The binder covers a largely helical surface on an Rrf2 family transcriptional regulator from Spirochaetota, where aromatic and aliphatic side chains from the C-terminal region lie alongside the first residues of the chain. All structures and outcomes here are computed predictions, and none has been tested experimentally.

Target sequence: MFSVSARTQYAIRAMSCLATRQDRSATSAELAQAESIPPKYLEGIMSNLTARGLIESERGKNGGYRMAKDPAAITMLEIVEAVDGKIKPVTCVDAAGACALGGNCHPRKFWVGLKQTIDAYLAESTLKDVSEG

Starting minibinder, 72 residues: SDAHIDEAVNFFASLYSIMADKKKFKKQVKKILKKVVKNAKKNGYNVKFHKRMANRIWKKFKKKVKKMEAQQ

The predicted pose of the binder on its target:
Amino acid sequence: MFSVSARTQYAIRAMSCLATRQDRSATSAELAQAESIPPKYLEGIMSNLTARGLIESERGKNGGYRMAKDPAAITMLEIVEAVDGKIKPVTCVDAAGACALGGNCHPRKFWVGLKQTIDAYLAESTLKDVSEG
Amino acid sequence: SDAHIDEAVNFFASLYSIMADKKKFKKQVKKILKKVVKNAKKNGYNVKFHKRMANRIWKKFKKKVKKMEAQQ
């Protein structure tokens, strides 16, 4: 299912913030303040990103995160999937002819095609492209 | 339904808001929508319907982005 979520937006903003910093690192507090993200919400997002190898947690009492990979090597699709999981095709319920009657139904082929084209764009776009242009 | 149209528009608008090169991204949205129609034609799908849907998303996206630009 193709979805737009606040988690995805926060993840992209946090990653872009990290990518543009001189040392490519920041504490949770710095990220939350810079991007106006609730700290509790940010912890879950950063945990997902760490689990996928996109960032690393820094040890010590001050805690923090740094980029695990060059921003040019991180695709936007990797970020979306790390936070929201695998994107599934839009599935129309097939109610044999009855659901197709009005022509007002959003045909599955259009939405699947749109999702596939968006996924291809996200797979070709890097974090560097989004944060720096 | 219009809810799915709005979901697509809001997704593109969210990406627009975080892009460093916003002008380039607007062109990419147009290219994405054109590619959906091109692929429908290649696969023998209903091209007229795909054009109509793509145009609805494009028009709403342009309107939303124009409002966002006026507020900056």
């Amino acid at each position: 299912m193709f979805s737009v979520s606040a988690r995805t937006q926060y993840a992209i903003r946090a990653m872009s913030c990290l990518a543009t910093r001189q040392d490519r690192s920041a504490t949770s507090a710095e990220l939350a303040q810079a991007e106006s993200i609730p700290p509790k919400y940010l912890e879950g997002i950063m945990s997902n990103l760490t689990a996928r190898g996109l960032i690393e947690s820094e040890r010590g009492k001050n805690g923090g995160y740094r980029m695990a990979k060059d921003p040019a090597a991180i695709t936007m699709l990797e970020i979306v999937e790390a936070v929201d999981g695998k994107i599934k095709p839009v599935t129309c319920v097939d109610a044999a002819g009855a659901c197709a009657l009005g022509g007002n139904c959003h045909p599955r082929k259009f939405w699947v095609g749109l999702k596939q084209t968006i996924d291809a764009y996200l797979a070709e776009s890097t974090l560097k492209d989004v944060s720096e242009g | 339904s219009d809810a799915h149209i709005d979901e697509a528009v809001n997704f593109f608008a969210s990406l627009y808001s975080i892009m460093a090169d916003k002008k380039k991204f607007k062109k990419q949205v147009k290219k994405i929508l054109k590619k959906v129609v091109k692929n429908a034609k290649k696969n023998g799908y209903n091209v007229k319907f795909h054009k109509r849907m793509a145009n609805r998303i494009w028009k709403k996206f342009k309107k939303k982005v124009k409002k966002m630009e006026a507020q900056q």

Each step alters the template, meaning the best design so far, and is compared with it.

The first replacement is Tyr45→Asp, and predicted binding is unchanged. This binder loop residue trades packing against target Lys109 for a salt bridge to it, apparently an even exchange. The starting design remains the template.

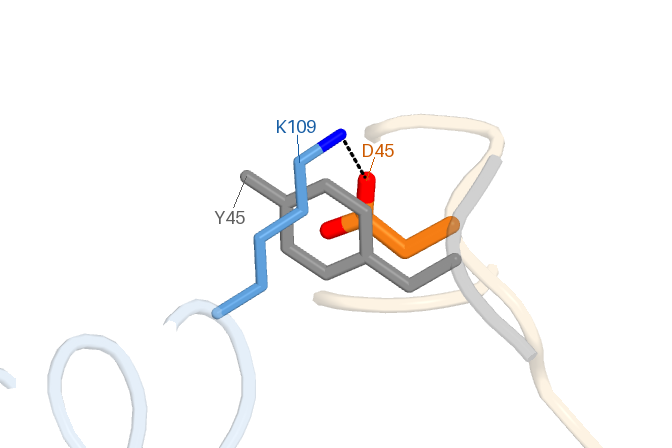
Tyr45→Asp beside target Lys109, with the old side chain gray, the new one orange and the target blue. The close-ups each come from a single predicted structure, whose polar contacts are dashed; the discussion ignores those that don't recur across predictions.

The bottom line on Tyr45→Ile with Arg56→Glu is that modelled binding is unaffected. Isoleucine rests on target Lys109 as tyrosine did, while binder position 56, in helix 3, makes no lasting contact with either charge. Neither replacement is kept.

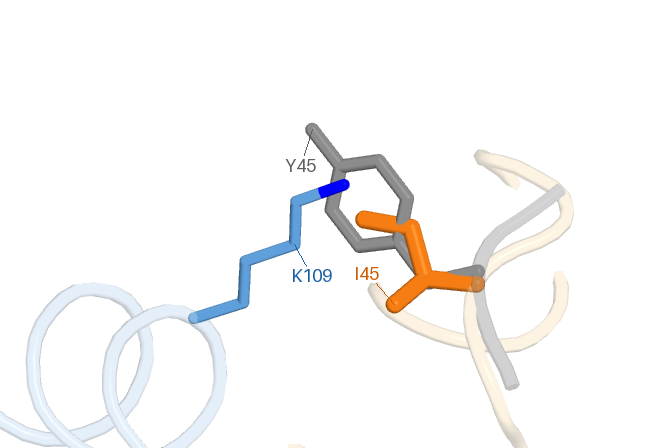
Tyr45→Ile beside target Lys109.

Phe11→Tyr with Leu33→Glu on the binder sends predicted binding down, and both are dropped. Tyr11 keeps target Val4 and Ile118 and adds Phe2, Ser3 and Ile87, but binder Ser14 loses its hydrogen bond to target Gln9. Glu33 gives up leucine's marginal contact with target Leu114. Polar groups near hydrophobic surfaces may be costly, though the two effects cannot be separated.

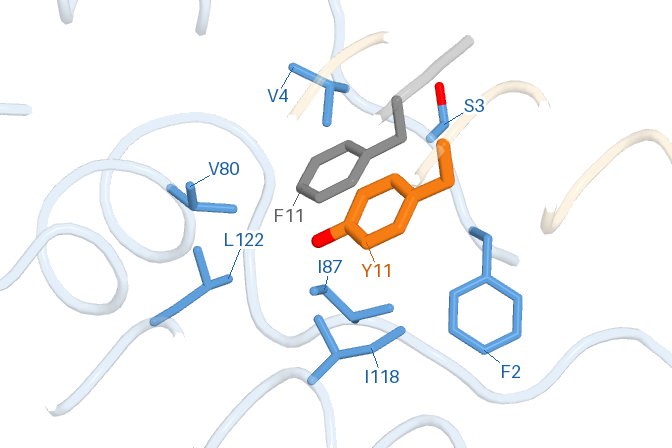
Phe11→Tyr among target Phe2, Ser3, Val4, Ile87 and Ile118.

For His50→Tyr, the prediction is unchanged binding, so the template stands. In binder helix 3, histidine lies against target Lys109 and Phe110. Tyrosine hydrogen-bonds to the backbone of both but packs only against Phe110, with no evident net benefit.

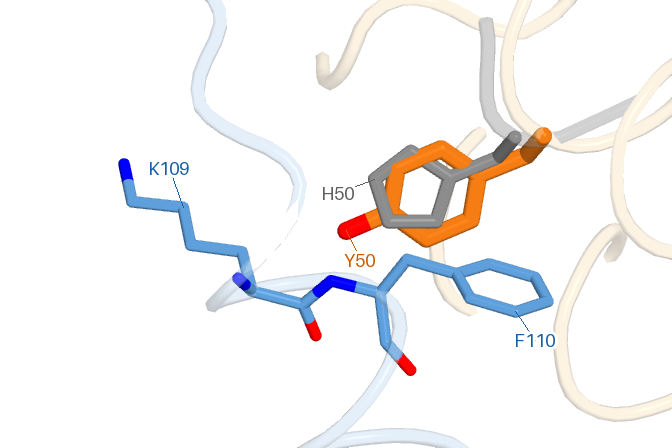
His50→Tyr beside target Lys109 and Phe110.

The upshot of Ile5→Val is that computed binding is unaffected. Both branched side chains reach target Trp111 from helix 1, so isoleucine's extra carbon seems dispensable. The template retains Ile5.

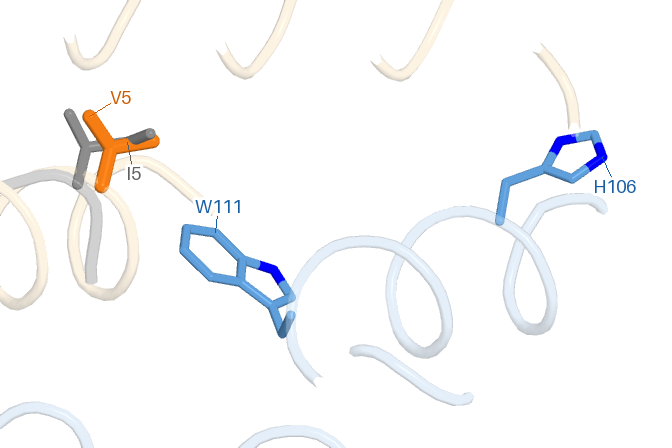
Ile5→Val near target His106 and Trp111.

Lys35→Arg on the binder leaves predicted binding flat and is not adopted. Either long, positive side chain leans on target Thr117 from helix 2. Elsewhere, binder Asp21 picks up target Gly133, while binder Ile18 releases target Val130.

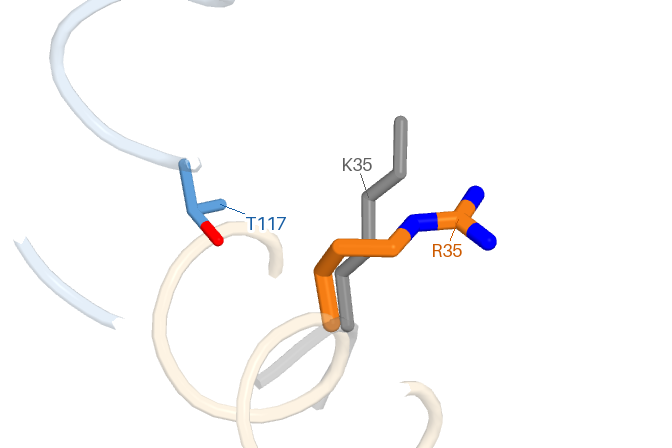
Lys35→Arg beside target Thr117.

With Val36→Phe, modelled binding weakens relative to the template. The ring meets the same target residues as valine: Phe110, Gly113, Leu114 and Thr117. Among other shifts, binder Ile32 comes off target Thr117. Glycine lets helices approach closely, so the extra bulk probably disturbs a snug fit. Valine stays.

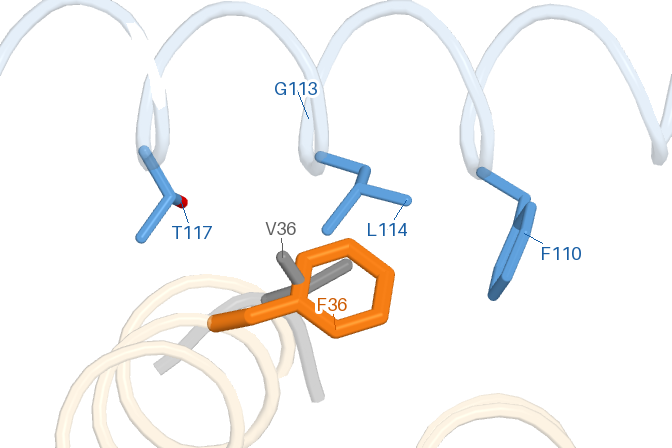
Val36→Phe against target Phe110, Gly113, Leu114 and Thr117.

The bottom line on Phe11→Leu with His50→Asp is no predicted change. Leu11 preserves hydrophobic contact with target Val4 and Ile118 and adds Phe2. Asp50 keeps target Phe110 but leaves Lys109 and hydrogen-bonds to His106. The two could be neutral or could cancel, and neither is carried forward.

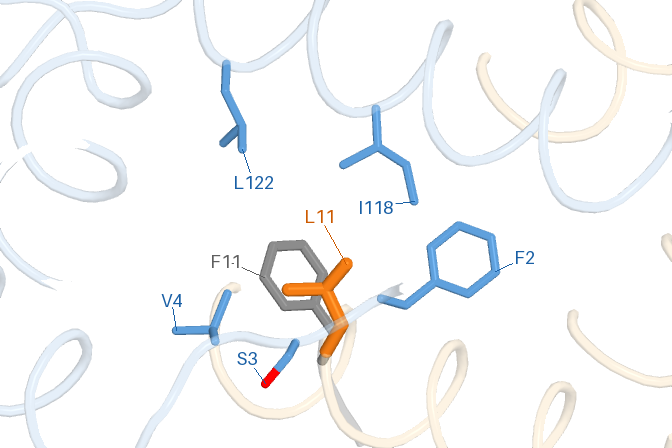
Phe11→Leu among target Phe2, Val4 and Ile118.

Phe49→Ile on the binder holds expected binding level with the template. Phenylalanine sits on target Pro107, whereas isoleucine finds no stable partner, which suggests that this contact contributes little. The template is unaltered.

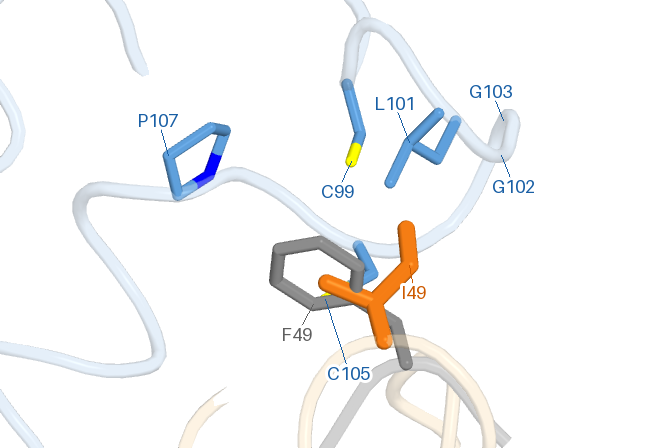
Phe49→Ile near target Leu101, Cys105 and Pro107.

For Ile18→Val, the prediction is improved binding. At the end of helix 1, the smaller side chain keeps target Ile12 and Arg13 and lets go of Val130, while binder Phe11 gains target Ile87. Trimming it may let the helix settle better, although the contacts do not establish that. This design becomes the template.

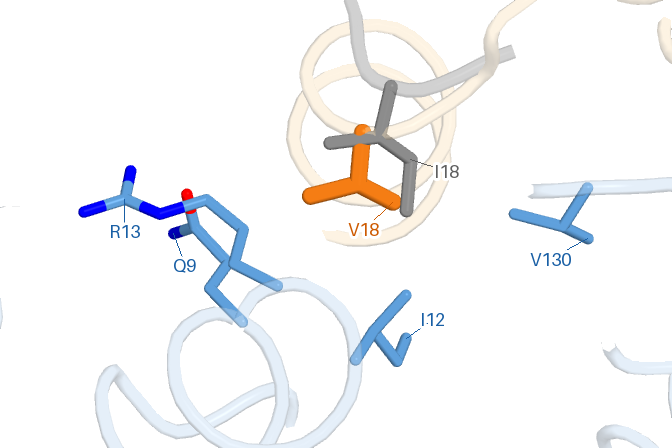
Ile18→Val among target Gln9, Ile12, Arg13 and Val130.

The upshot of Glu7→Asp is that modelled binding is unaffected. Glutamate hydrogen-bonds to the backbone of target Met1, while the shorter aspartate only grazes Met1 and Phe2. A bond to a presumably mobile chain end may be worth little. Glu7 stays.

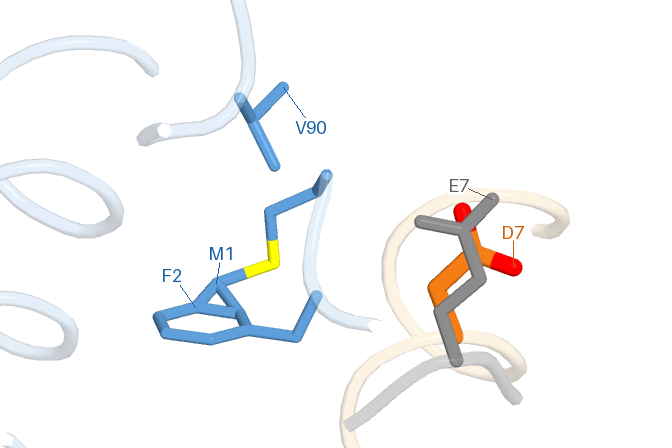
Glu7→Asp near target Met1 and Phe2.

Tyr45→Asp, now on the binder carrying Val18, leaves predicted binding flat. Packing on target Lys109 again gives way to a salt bridge, whose attraction may be offset by the cost of shedding water. It is not kept.

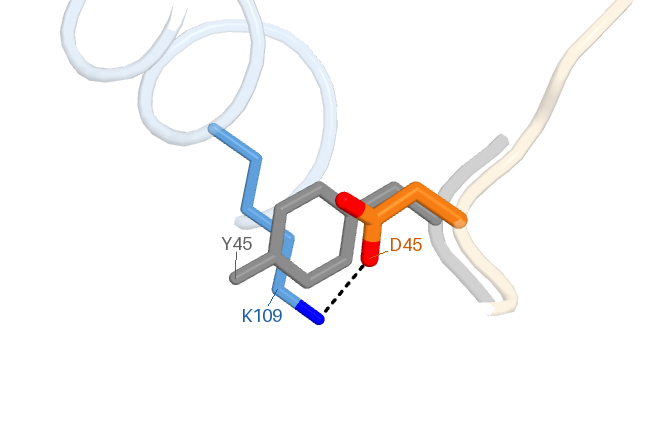
Tyr45→Asp next to target Lys109.

With His50→Phe, computed binding improves relative to the template. Phenylalanine covers target Lys109 and Phe110 as histidine did, and binder Asn46 gains a backbone hydrogen bond to target His106, though binder Phe11 loses target Ile87. A wholly nonpolar ring plausibly suits the lysine's aliphatic stem and the neighbouring aromatic better than histidine or tyrosine does. Phe50 joins the template.

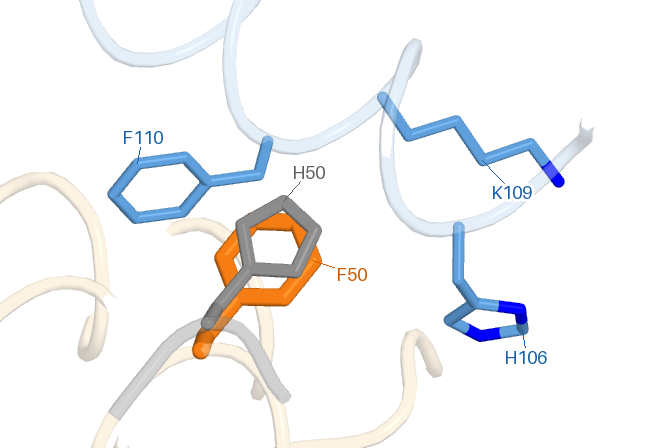
His50→Phe beside target His106, Lys109 and Phe110.

The bottom line on Phe50→Leu is poorer predicted binding. Leucine holds target Phe110 but misses Lys109, and the hydrogen bonds from binder Asn46 to target His106 and binder Ser14 to target Gln9 disappear. Reach seems to matter as well as hydrophobicity, and Phe50 stays.

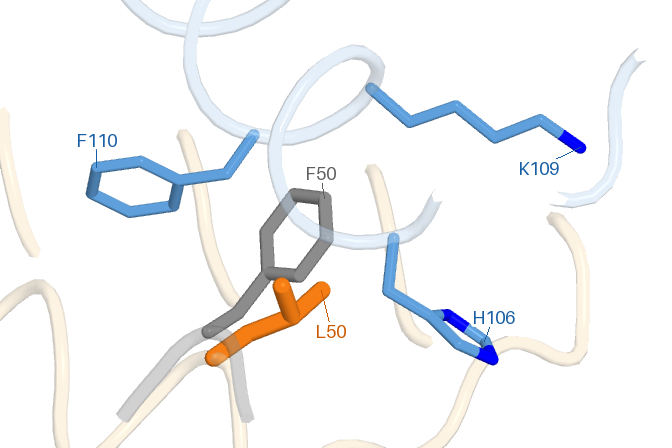
Phe50→Leu beside target His106, Lys109 and Phe110.

His4→Lys with Ser14→Asp on the binder brings modelled binding up. Lys4 lies on target Trp111 as histidine did, and Asp14 preserves serine's packing on target Val4 and Gln9 and its hydrogen bond to Gln9. Binder Glu7 gains a hydrogen bond to the backbone of target Phe2. A cation near the indole or a charged acceptor for the glutamine could help, but neither can be credited alone. Both enter the template.

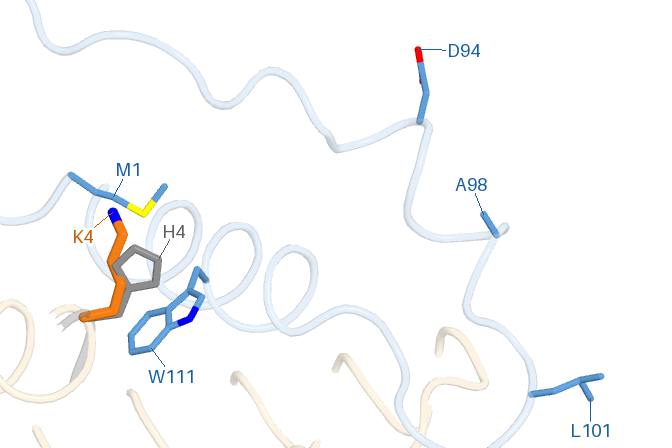
His4→Lys near target Met1, Asp94 and Trp111.

For Phe50→Met, the prediction is unchanged binding. Methionine spans target Lys109 and Phe110 and also touches His106, so a long nonpolar chain can apparently stand in for the ring. The template keeps phenylalanine.

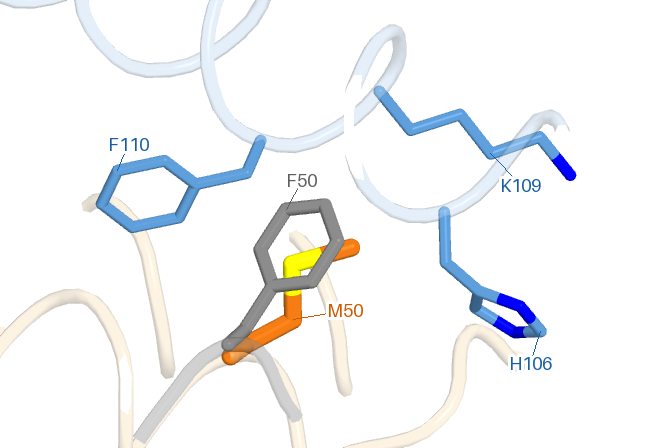
Phe50→Met beside target His106, Lys109 and Phe110.

The upshot of Leu15→Ala is poorer expected binding. Leucine reaches target Val4 from helix 1, whereas alanine makes no persistent contact and probably leaves a gap in the hydrophobic packing. Leucine is retained.

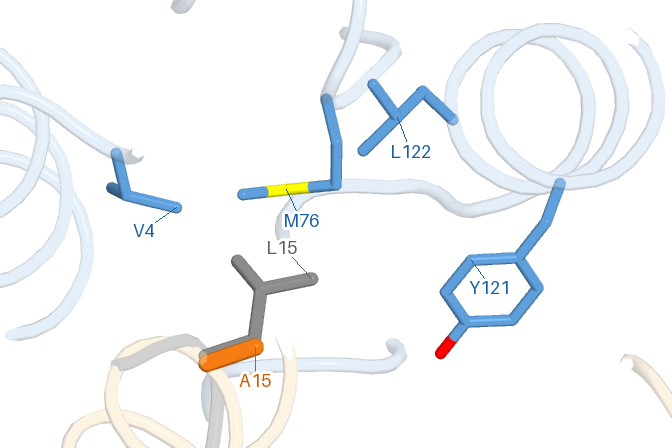
Leu15→Ala among target Val4, Met76, Tyr121 and Leu122.

Phe12→Leu on the binder sends predicted binding sharply down, and it is discarded. The ring rests on target Ile118, which leucine hardly reaches. Binder Glu7 also loses its hydrogen bonds to the backbone of target Met1 and Phe2, and binder Phe11 leaves target Ser3. Phe12 may therefore help position helix 1 against the target's N-terminus.

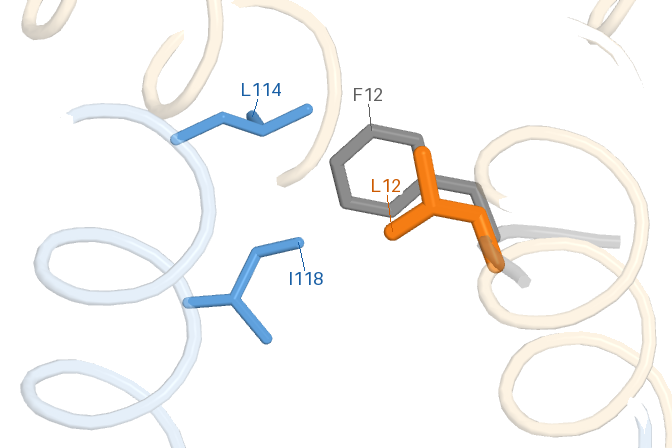
Phe12→Leu near target Leu114 and Ile118.

The best design overall carries His4→Lys, Ser14→Asp, Ile18→Val and His50→Phe. It is predicted to bind far better than the start, with a confidently modelled interface.

Final sequence: SDAKIDEAVNFFADLYSVMADKKKFKKQVKKILKKVVKNAKKNGYNVKFFKRMANRIWKKFKKKVKKMEAQQ

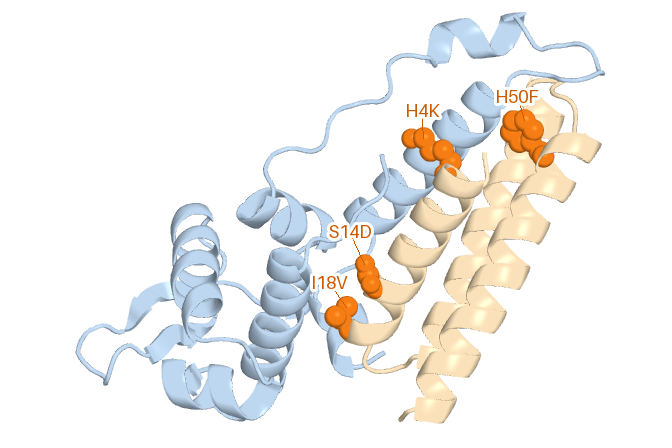
The final complex, with the target pale blue, the binder pale orange and side chains that differ from the start as orange spheres.

The predictions favor a binder whose first helix lays large hydrophobic side chains on target Val4 and Ile118: phenylalanine at 12 above all, leucine at 15 and a nonpolar residue at 11. They prefer valine to isoleucine at binder position 18, beside target Ile12, and favor Lys4 and Asp14 as a pair, facing target Trp111 and Gln9. Binder position 36 does better as a compact valine over target Gly113, while position 50 wants a nonpolar side chain that reaches both target Lys109 and Phe110, either phenylalanine or methionine. The contacts of binder Phe25 and Ile32 with target Tyr121, and of binder Met53 and Ile57 with target Phe110 and Trp111, appear in both the starting and final designs, but no step probes them.

The predictions argue against shrinking binder positions 12 or 15, a bulky ring at 36, leucine at 50, and combining Tyr11 with Glu33. They are indifferent to the replacements tried at 5, 7, 35, 45 and 49, even one that adds a salt bridge.